# Mutating a minibinder against a YtkA-like domain

The binder covers a patch of strands and loops on a YtkA-like domain-containing protein from a Gemmatimonadaceae bacterium. The strands present aliphatic and aromatic side chains among charged ones, and beside them runs a loop containing glycine and proline.

Target sequence: MRLVQRGFTAMIALAIIVGCTARDPQAAIDTRMWTDDLTFRIRLSPRPPFAREDVIVKVVVADKESGAPVENGQGRIYAMSHDSVKVYDGLERGPEPGTYYAKLNFVTAGEWAIGLQFRRDSTKKLETMDWLQSVRNAR

Starting binder, 63 residues: SPARRNMTEEERRRRFREIVAEAREEFARRRAARAAAAGVPVADLDDGFDFMEFLAEYYEENQ

This is the structural model for those sequences.
């Protein structure tokens, strides 16, 4: 029994590490953020984004303590340029566990402040987080 | 498409939600077909067929 437990423990640790990174090899370059109880990973397509074309935004949300996907979340993503131009979209549930999709069109190149407003479900307050994103000239 | 250029922002947001719903259904059908061709259950399919990439192409073709 003890020999099986040593091998079992090692296998579990390896499987967890592989499962967290191998299932999504680009996860290491996602934008990562968190609140007190949630984790967020955000990806843009294309990456980097270009002005004047649609950019698909993927948001993956999980419970911070358990890692369980958050399936009933609500929110929106928005962006503001230094010229105070605003764009936004609501999050739409995707088929992957805890995933949400939106579309942004950055009307000008340059630095944008992208913000995410999100709540775990309709009984919670919306939480806001933001980051800077460089947007390439239209191609 | 000219139709996309004439839409209001609210109409474009509504259209995107519709496209995501349609893309989910089509993606599921294509995953099922790929799994059948590979002789594996859908849950075990690991052929690199990614929803975000599919959605990006699907949206471009259907907006």
């Amino acid at each position: 029994m003890r020999l099986v437990q040593r091998g079992f423990t090692a296998m579990i640790a390896l499987a967890i590490i592989v499962g967290c990174t191998a299932r999504d090899p680009q996860a290491a370059i996602d934008t990562r953020m968190w609140t007190d109880d949630l984790t967020f990973r955000i990806r843009l397509s294309p990456r980097p984004p270009f002005a004047r074309e649609d950019v698909i935004v993927k948001v993956v949300v999980a419970d911070k303590e358990s890692g369980a996907p958050v399936e009933n979340g609500q929110g929106r993503i928005y962006a503001m340029s230094h010229d105070s131009v605003k764009v936004y979209d609501g999050l739409e549930r995707g088929p992957e566990p805890g995933t949400y999709y939106a579309k942004l069109n950055f009307v000008t190149a340059g630095e944008w402040a992208i913000g995410l407003q999100f709540r775990r479900d309709s009984t919670k307050k919306l939480e806001t987080m933001d980051w800077l994103q460089s947007v390439r000239n239209a191609r | 498409s000219p139709a996309r250029r004439n839409m209001t922002e609210e109409e474009r947001r509504r259209r995107f939600r519709e496209i995501v719903a349609e893309a989910r259904e089509e993606f599921a059908r294509r995953r099922a077909a790929r799994a059948a061709a590979a002789g594996v259950p859908v849950a075990d399919l690991d052929d690199g067929f990614d929803f975000m990439e599919f959605l990006a192409e699907y949206y471009e073709e259907n907006q």

All structures and binding effects described here are computed rather than measured.

At the start, the binder's second helix sets F16 against target I56, A102 and K103, and reaches the target's E92–E96 loop with R17, V20 and R24. Its third helix brings F51, M52 and L55 around target Y101, with Y59 further along. Each round compares one mutation with the working design, the best so far.

## Round 1: Y59->R

In simulations, the Y59->R variant is predicted to bind less favorably than the starting design. Binder Y59, on the third helix, hydrogen-bonds to target D54 and lies against D54 and K103. Arginine could in principle pair with D54, but it removes the ring and brings positive charge near K103. The variant has no reliably modelled placement, so these remain possible explanations.

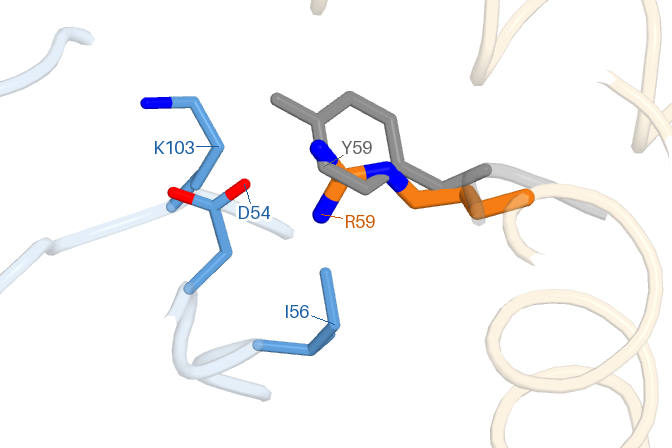
Y59->R overlaid on the earlier pose near D54, I56 and K103, with the old side chain gray, the new one orange and target residues blue. In every panel, a dashed line is a polar contact in that particular model; some don't hold up in repeat predictions, and the text doesn't count them.

## Round 2: F16->Y

With F16->Y, predicted affinity falls. Tyrosine adds a hydroxyl to the ring that rests on target I56, A102 and K103, and the model no longer settles on a trustworthy arrangement. A polar tip may be hard to accommodate in this largely nonpolar contact.

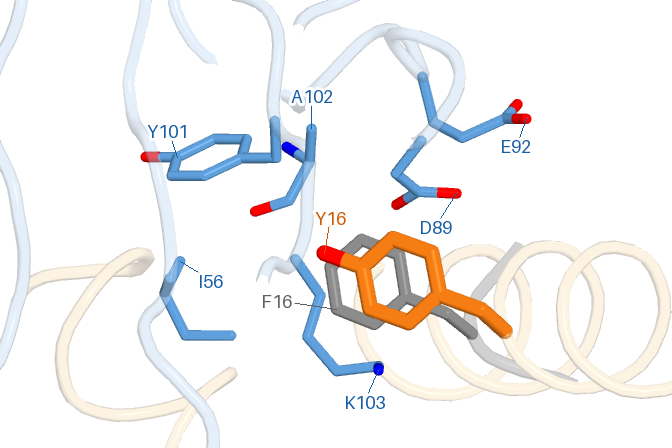
F16->Y among target I56, Y101, A102 and K103.

## Round 3: A21->P

The calculations suggest that A21->P boosts binding greatly. Binder A21, in the second helix, has no consistent contact with the target, and proline only grazes target E92. So small a contact does not explain the gain. Proline usually disrupts a helix, and here it might bend or reposition this one favorably. The working design now carries P21.

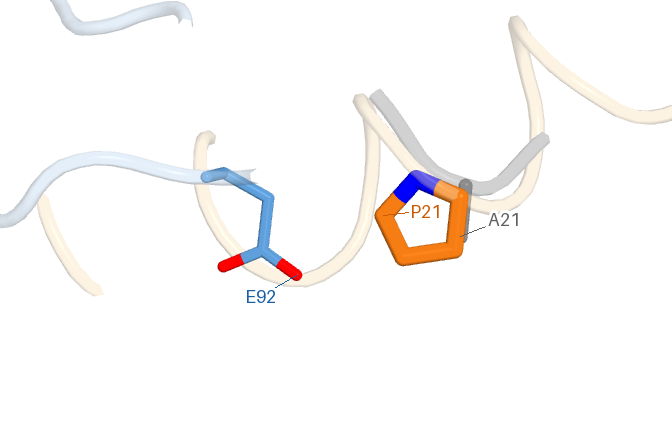
A21->P beside target E92.

## Round 4: R12->Y

R12->Y has essentially no effect on predicted binding. In the working design, R12 on the second helix forms a salt bridge with target D54 but also sits near the positive K103. Tyrosine makes no lasting contact, and the binder loses R13's packing on target D89 and Y59's hydrogen bond to D54. Relief of repulsion may offset these losses. R12 stays.

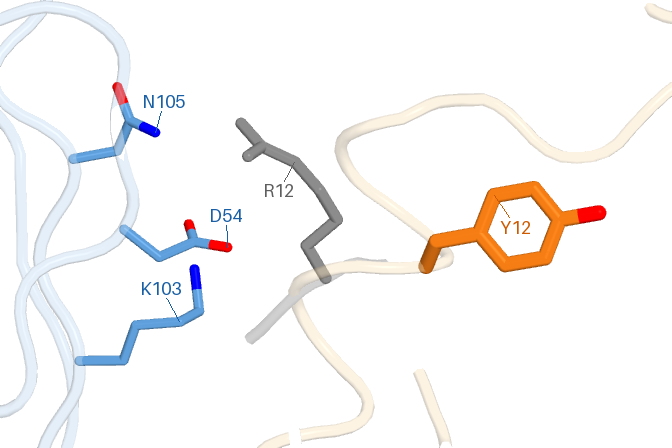
R12->Y near target D54, K103 and N105.

## Round 5: Q63->G

Once the binder acquires Q63->G, the complex is expected to be more stable. Q63, the binder's last residue, only brushes target D54. Glycine gives up that touch, and binder Y59's hydrogen bond to D54 also disappears. The contacts offer no reason for the gain, though it suggests that this bond is dispensable. G63 joins P21 in the working design.

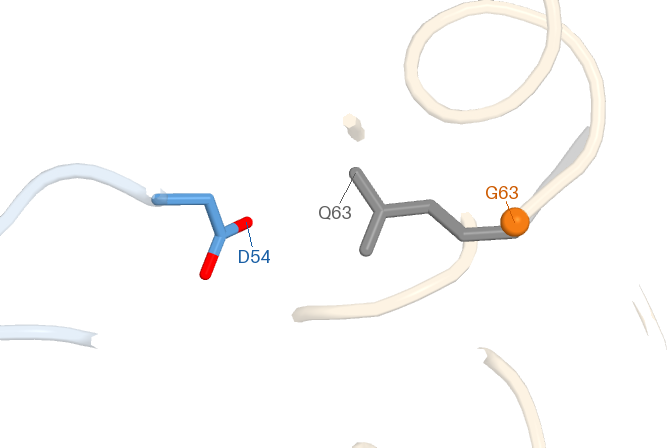
Q63->G near target D54.

## Round 6: M52->L

The M52->L variant is predicted to bind far less tightly than the working design. From the third helix, binder M52 spreads across target R43, L44, S45, I56, K58 and Y101. With leucine, no dependable binding geometry emerges. Both residues are hydrophobic, so shape is the likely issue: methionine's flexible, unbranched chain can follow a surface that a shorter, forked one may not.

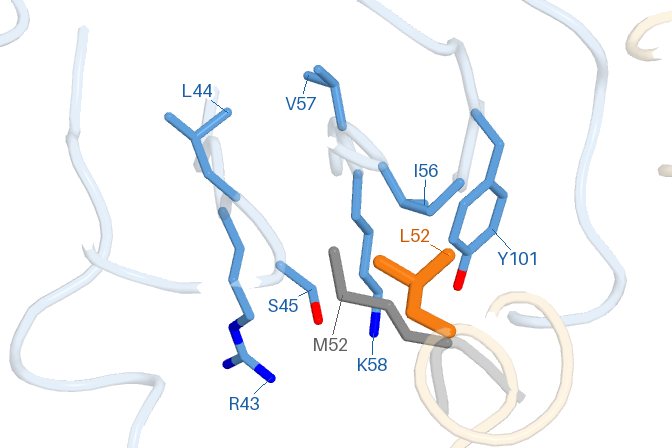
M52->L overlaid on the earlier pose, with target R43, L44, S45, I56, K58 and Y101.

## Round 7: F16->Y

Introduced again, now alongside P21 and G63, F16->Y gives weaker computed binding than the working design. This time the contacts can be read: tyrosine keeps target K103 but loses I56 and A102. Elsewhere, binder Y59 shifts from D54 to I56, R4 loses its salt bridge to D54, and F51 leaves E96. The hydroxyl seems to unseat the ring and disturb the wider interface, so F16 remains.

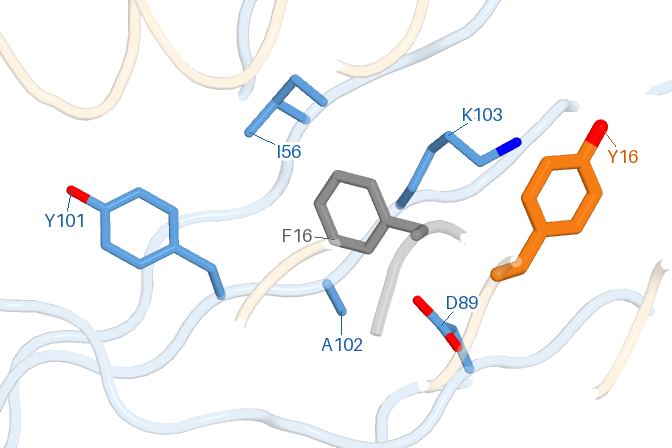
F16->Y in the updated binder, near target I56, A102 and K103.

## Round 8: L55->V

With L55->V, computed affinity drops. Binder L55 rests on target Y101, whereas the shorter valine only skims Y101 and I56. Binder A56 gains contact with I56, but R24 loses its hydrogen bond to the R93 backbone, F51 leaves E96, and Y59 leaves D54. Valine probably lacks the reach to fill this space, and it also suits helices less well.

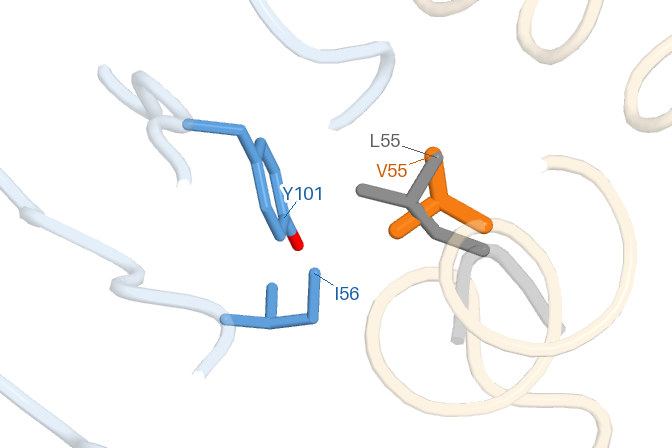
L55->V facing target I56 and Y101.

## Round 9: Y59->F

In the modelling, Y59->F appears to compromise binding severely. Binder Y59 still lies against target D54 and K103, and removing its hydroxyl leaves the binder's placement uncertain. The hydrogen bond to D54 was already gone in round 5, so its loss cannot be the explanation. Since arginine also fares worse, this charged spot may prefer a ring with a polar, neutral tip.

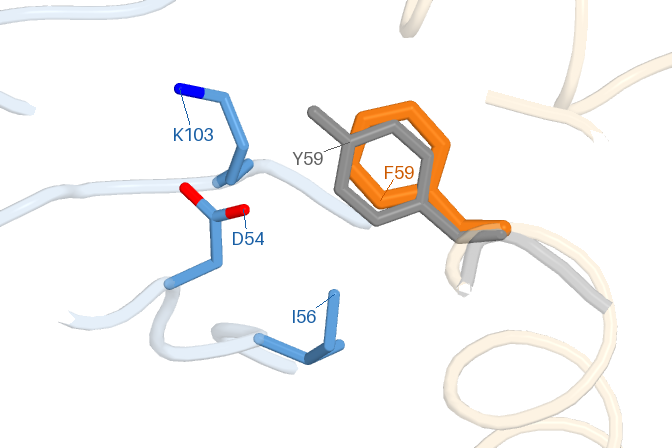
Y59->F overlaid on the earlier pose beside target D54, I56 and K103.

## Round 10: R13->H

Introducing R13->H leaves predicted binding about the same. Binder R13, on the second helix, hydrogen-bonds to target Y88 and packs against Y88 and D89. Histidine keeps that packing, adds K103, and hydrogen-bonds to the backbone of Y88 and K103, while binder R17 regains contact with E92. Either polar side chain seems able to serve here, and the working design keeps R13.

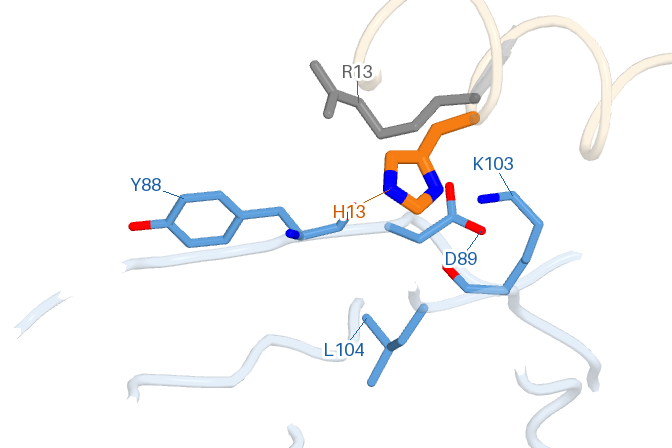
R13->H with target Y88, D89 and K103.

## Round 11: L55->F

If the binder takes on L55->F, the complex is expected to be much less stable. Phenylalanine replaces the leucine lying against target Y101, and the model finds no convincing way to dock the variant. The rigid ring may crowd the site. Together with valine, this suggests a space closely matched to leucine's size and shape.

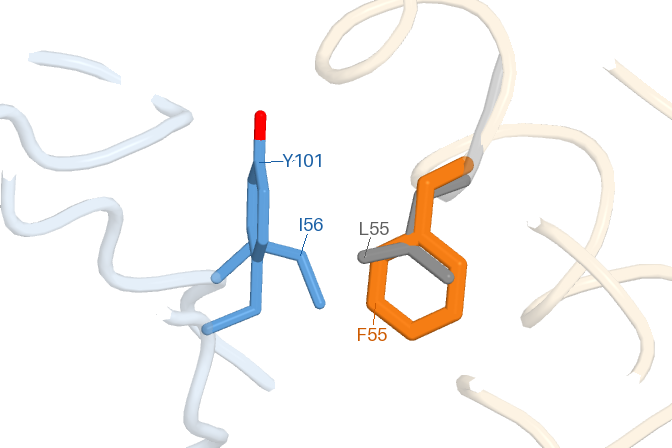
L55->F overlaid on the earlier pose next to target I56 and Y101.

## Round 12: F16->I

The F16->I variant is modelled as binding much less tightly than the working design. Its position on the target is unresolved, so there are no new contacts to inspect. Isoleucine is nonpolar, but its short, branched shape probably cannot span target I56, A102 and K103. With tyrosine also unfavorable, the site appears to need both a flat ring and a nonpolar tip.

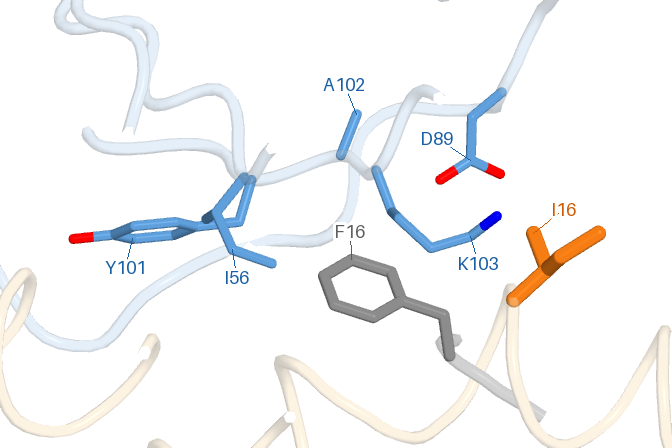
F16->I overlaid on the earlier pose among target I56, A102 and K103.

## Round 13: F27->Y

In simulations, the F27->Y variant is predicted to bind more favorably than the working design. Binder F27, late in the second helix, makes only glancing contact with target P95. Tyrosine packs against it, and binder R17 again meets E92. Aromatic rings pair well with proline, so closer packing plausibly helps, although no hydrogen bond from the new hydroxyl to the target appears. Y27 enters the working design.

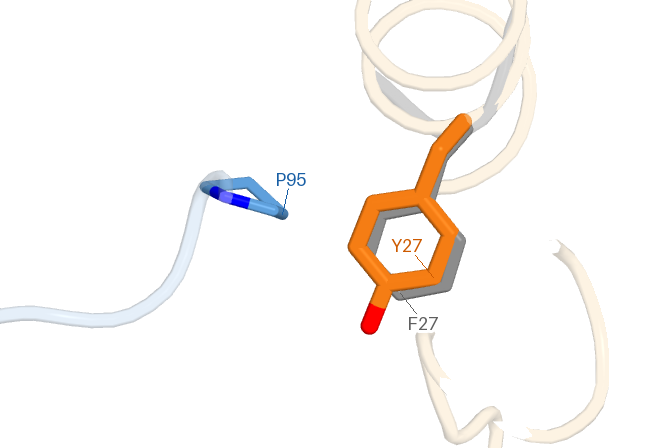
F27->Y beside target P95.

## Round 14: R24->F

With R24->F, predicted affinity falls sharply. Binder R24 lies along target R93, G94 and P95 and hydrogen-bonds to the backbone of R93 and G94, despite the nearby positive charge of R93. Phenylalanine cannot make those bonds, and the variant has no credible modelled pose. Holding the loop's backbone probably matters more than avoiding the repulsion.

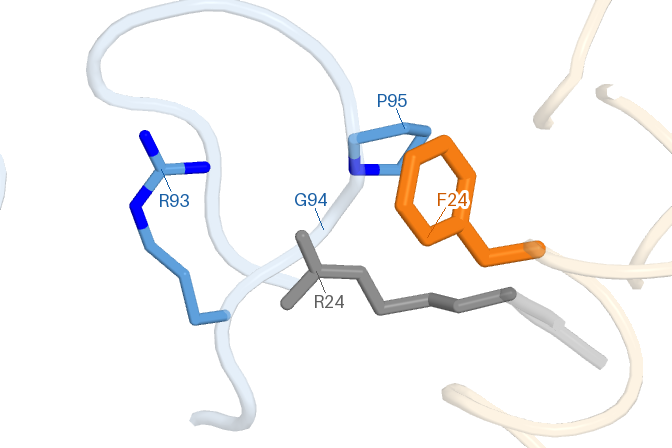
R24->F overlaid on the earlier pose along target R93, G94 and P95.

## Round 15: A56->R

According to the calculations, A56->R appears to be neutral. Binder A56, on the third helix, scarcely reaches target I56. Arginine lies against both I56 and S45, and binder E53 gains a hydrogen bond to S45. The cost of ordering a long, flexible side chain may cancel these additions. Alanine is retained.

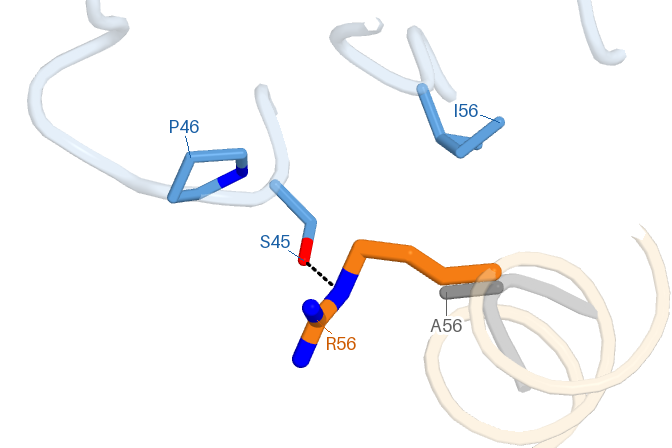
A56->R near target S45, P46 and I56.

## Round 16: R17->K

Placed in this binder, R17->K makes no clear difference to predicted binding. Lysine preserves arginine's packing against target E92 and adds a salt bridge to it, while binder R24 is no longer close to the charge of R93. Salt bridges on a protein surface compete with water, which may explain the absence of a gain. R17 stays.

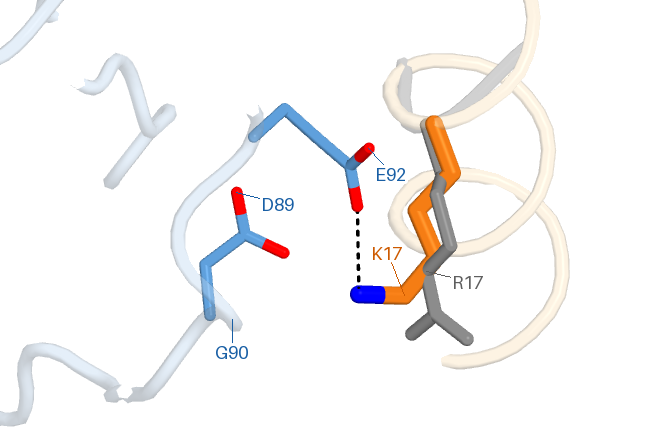
R17->K with target D89, G90 and E92.

## The final design

The best design carries A21->P, Q63->G and F27->Y. It is predicted to bind far better than the starting binder, with a confidently modelled interface.

Final sequence: SPARRNMTEEERRRRFREIVPEAREEYARRRAARAAAAGVPVADLDDGFDFMEFLAEYYEENG

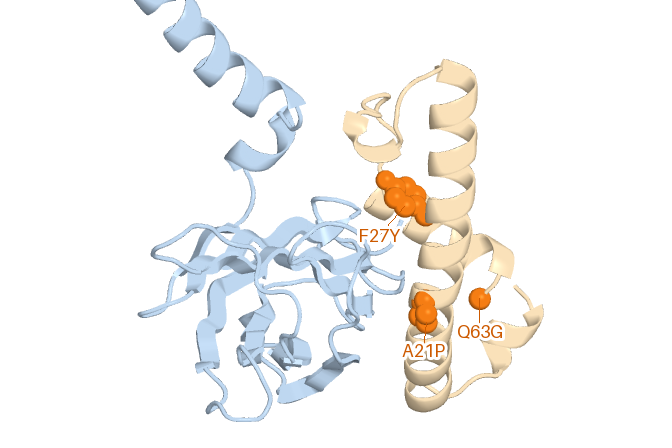
The final complex, with the target pale blue, the binder pale orange and the side chains changed by A21->P, F27->Y and Q63->G as orange spheres.

## What this target wants

On the target's strands, the predictions favor closely fitted hydrophobic side chains: phenylalanine at binder position 16 against I56, A102 and K103, methionine at 52 across the surface around I56, and leucine at 55 against Y101. Tyrosine is preferred at 59, beside D54 and K103. Binder F51 also covers P95, E96 and Y101, though it was never varied.

Along the target's loop, they favor arginine at binder position 24 for backbone hydrogen bonds and tyrosine at 27 against P95. Proline at 21 and glycine at 63 are predicted to help, for reasons the contacts leave unexplained. Binder positions 12, 13, 17 and 56 each tolerate the alternative tried, and added contacts at the last three bring no clear benefit.

The changes to avoid, by these predictions, are replacing R24 with a nonpolar ring and making seemingly conservative swaps at 16, 52, 55 or 59, where a single hydroxyl or a different branching pattern can weaken the modelled complex.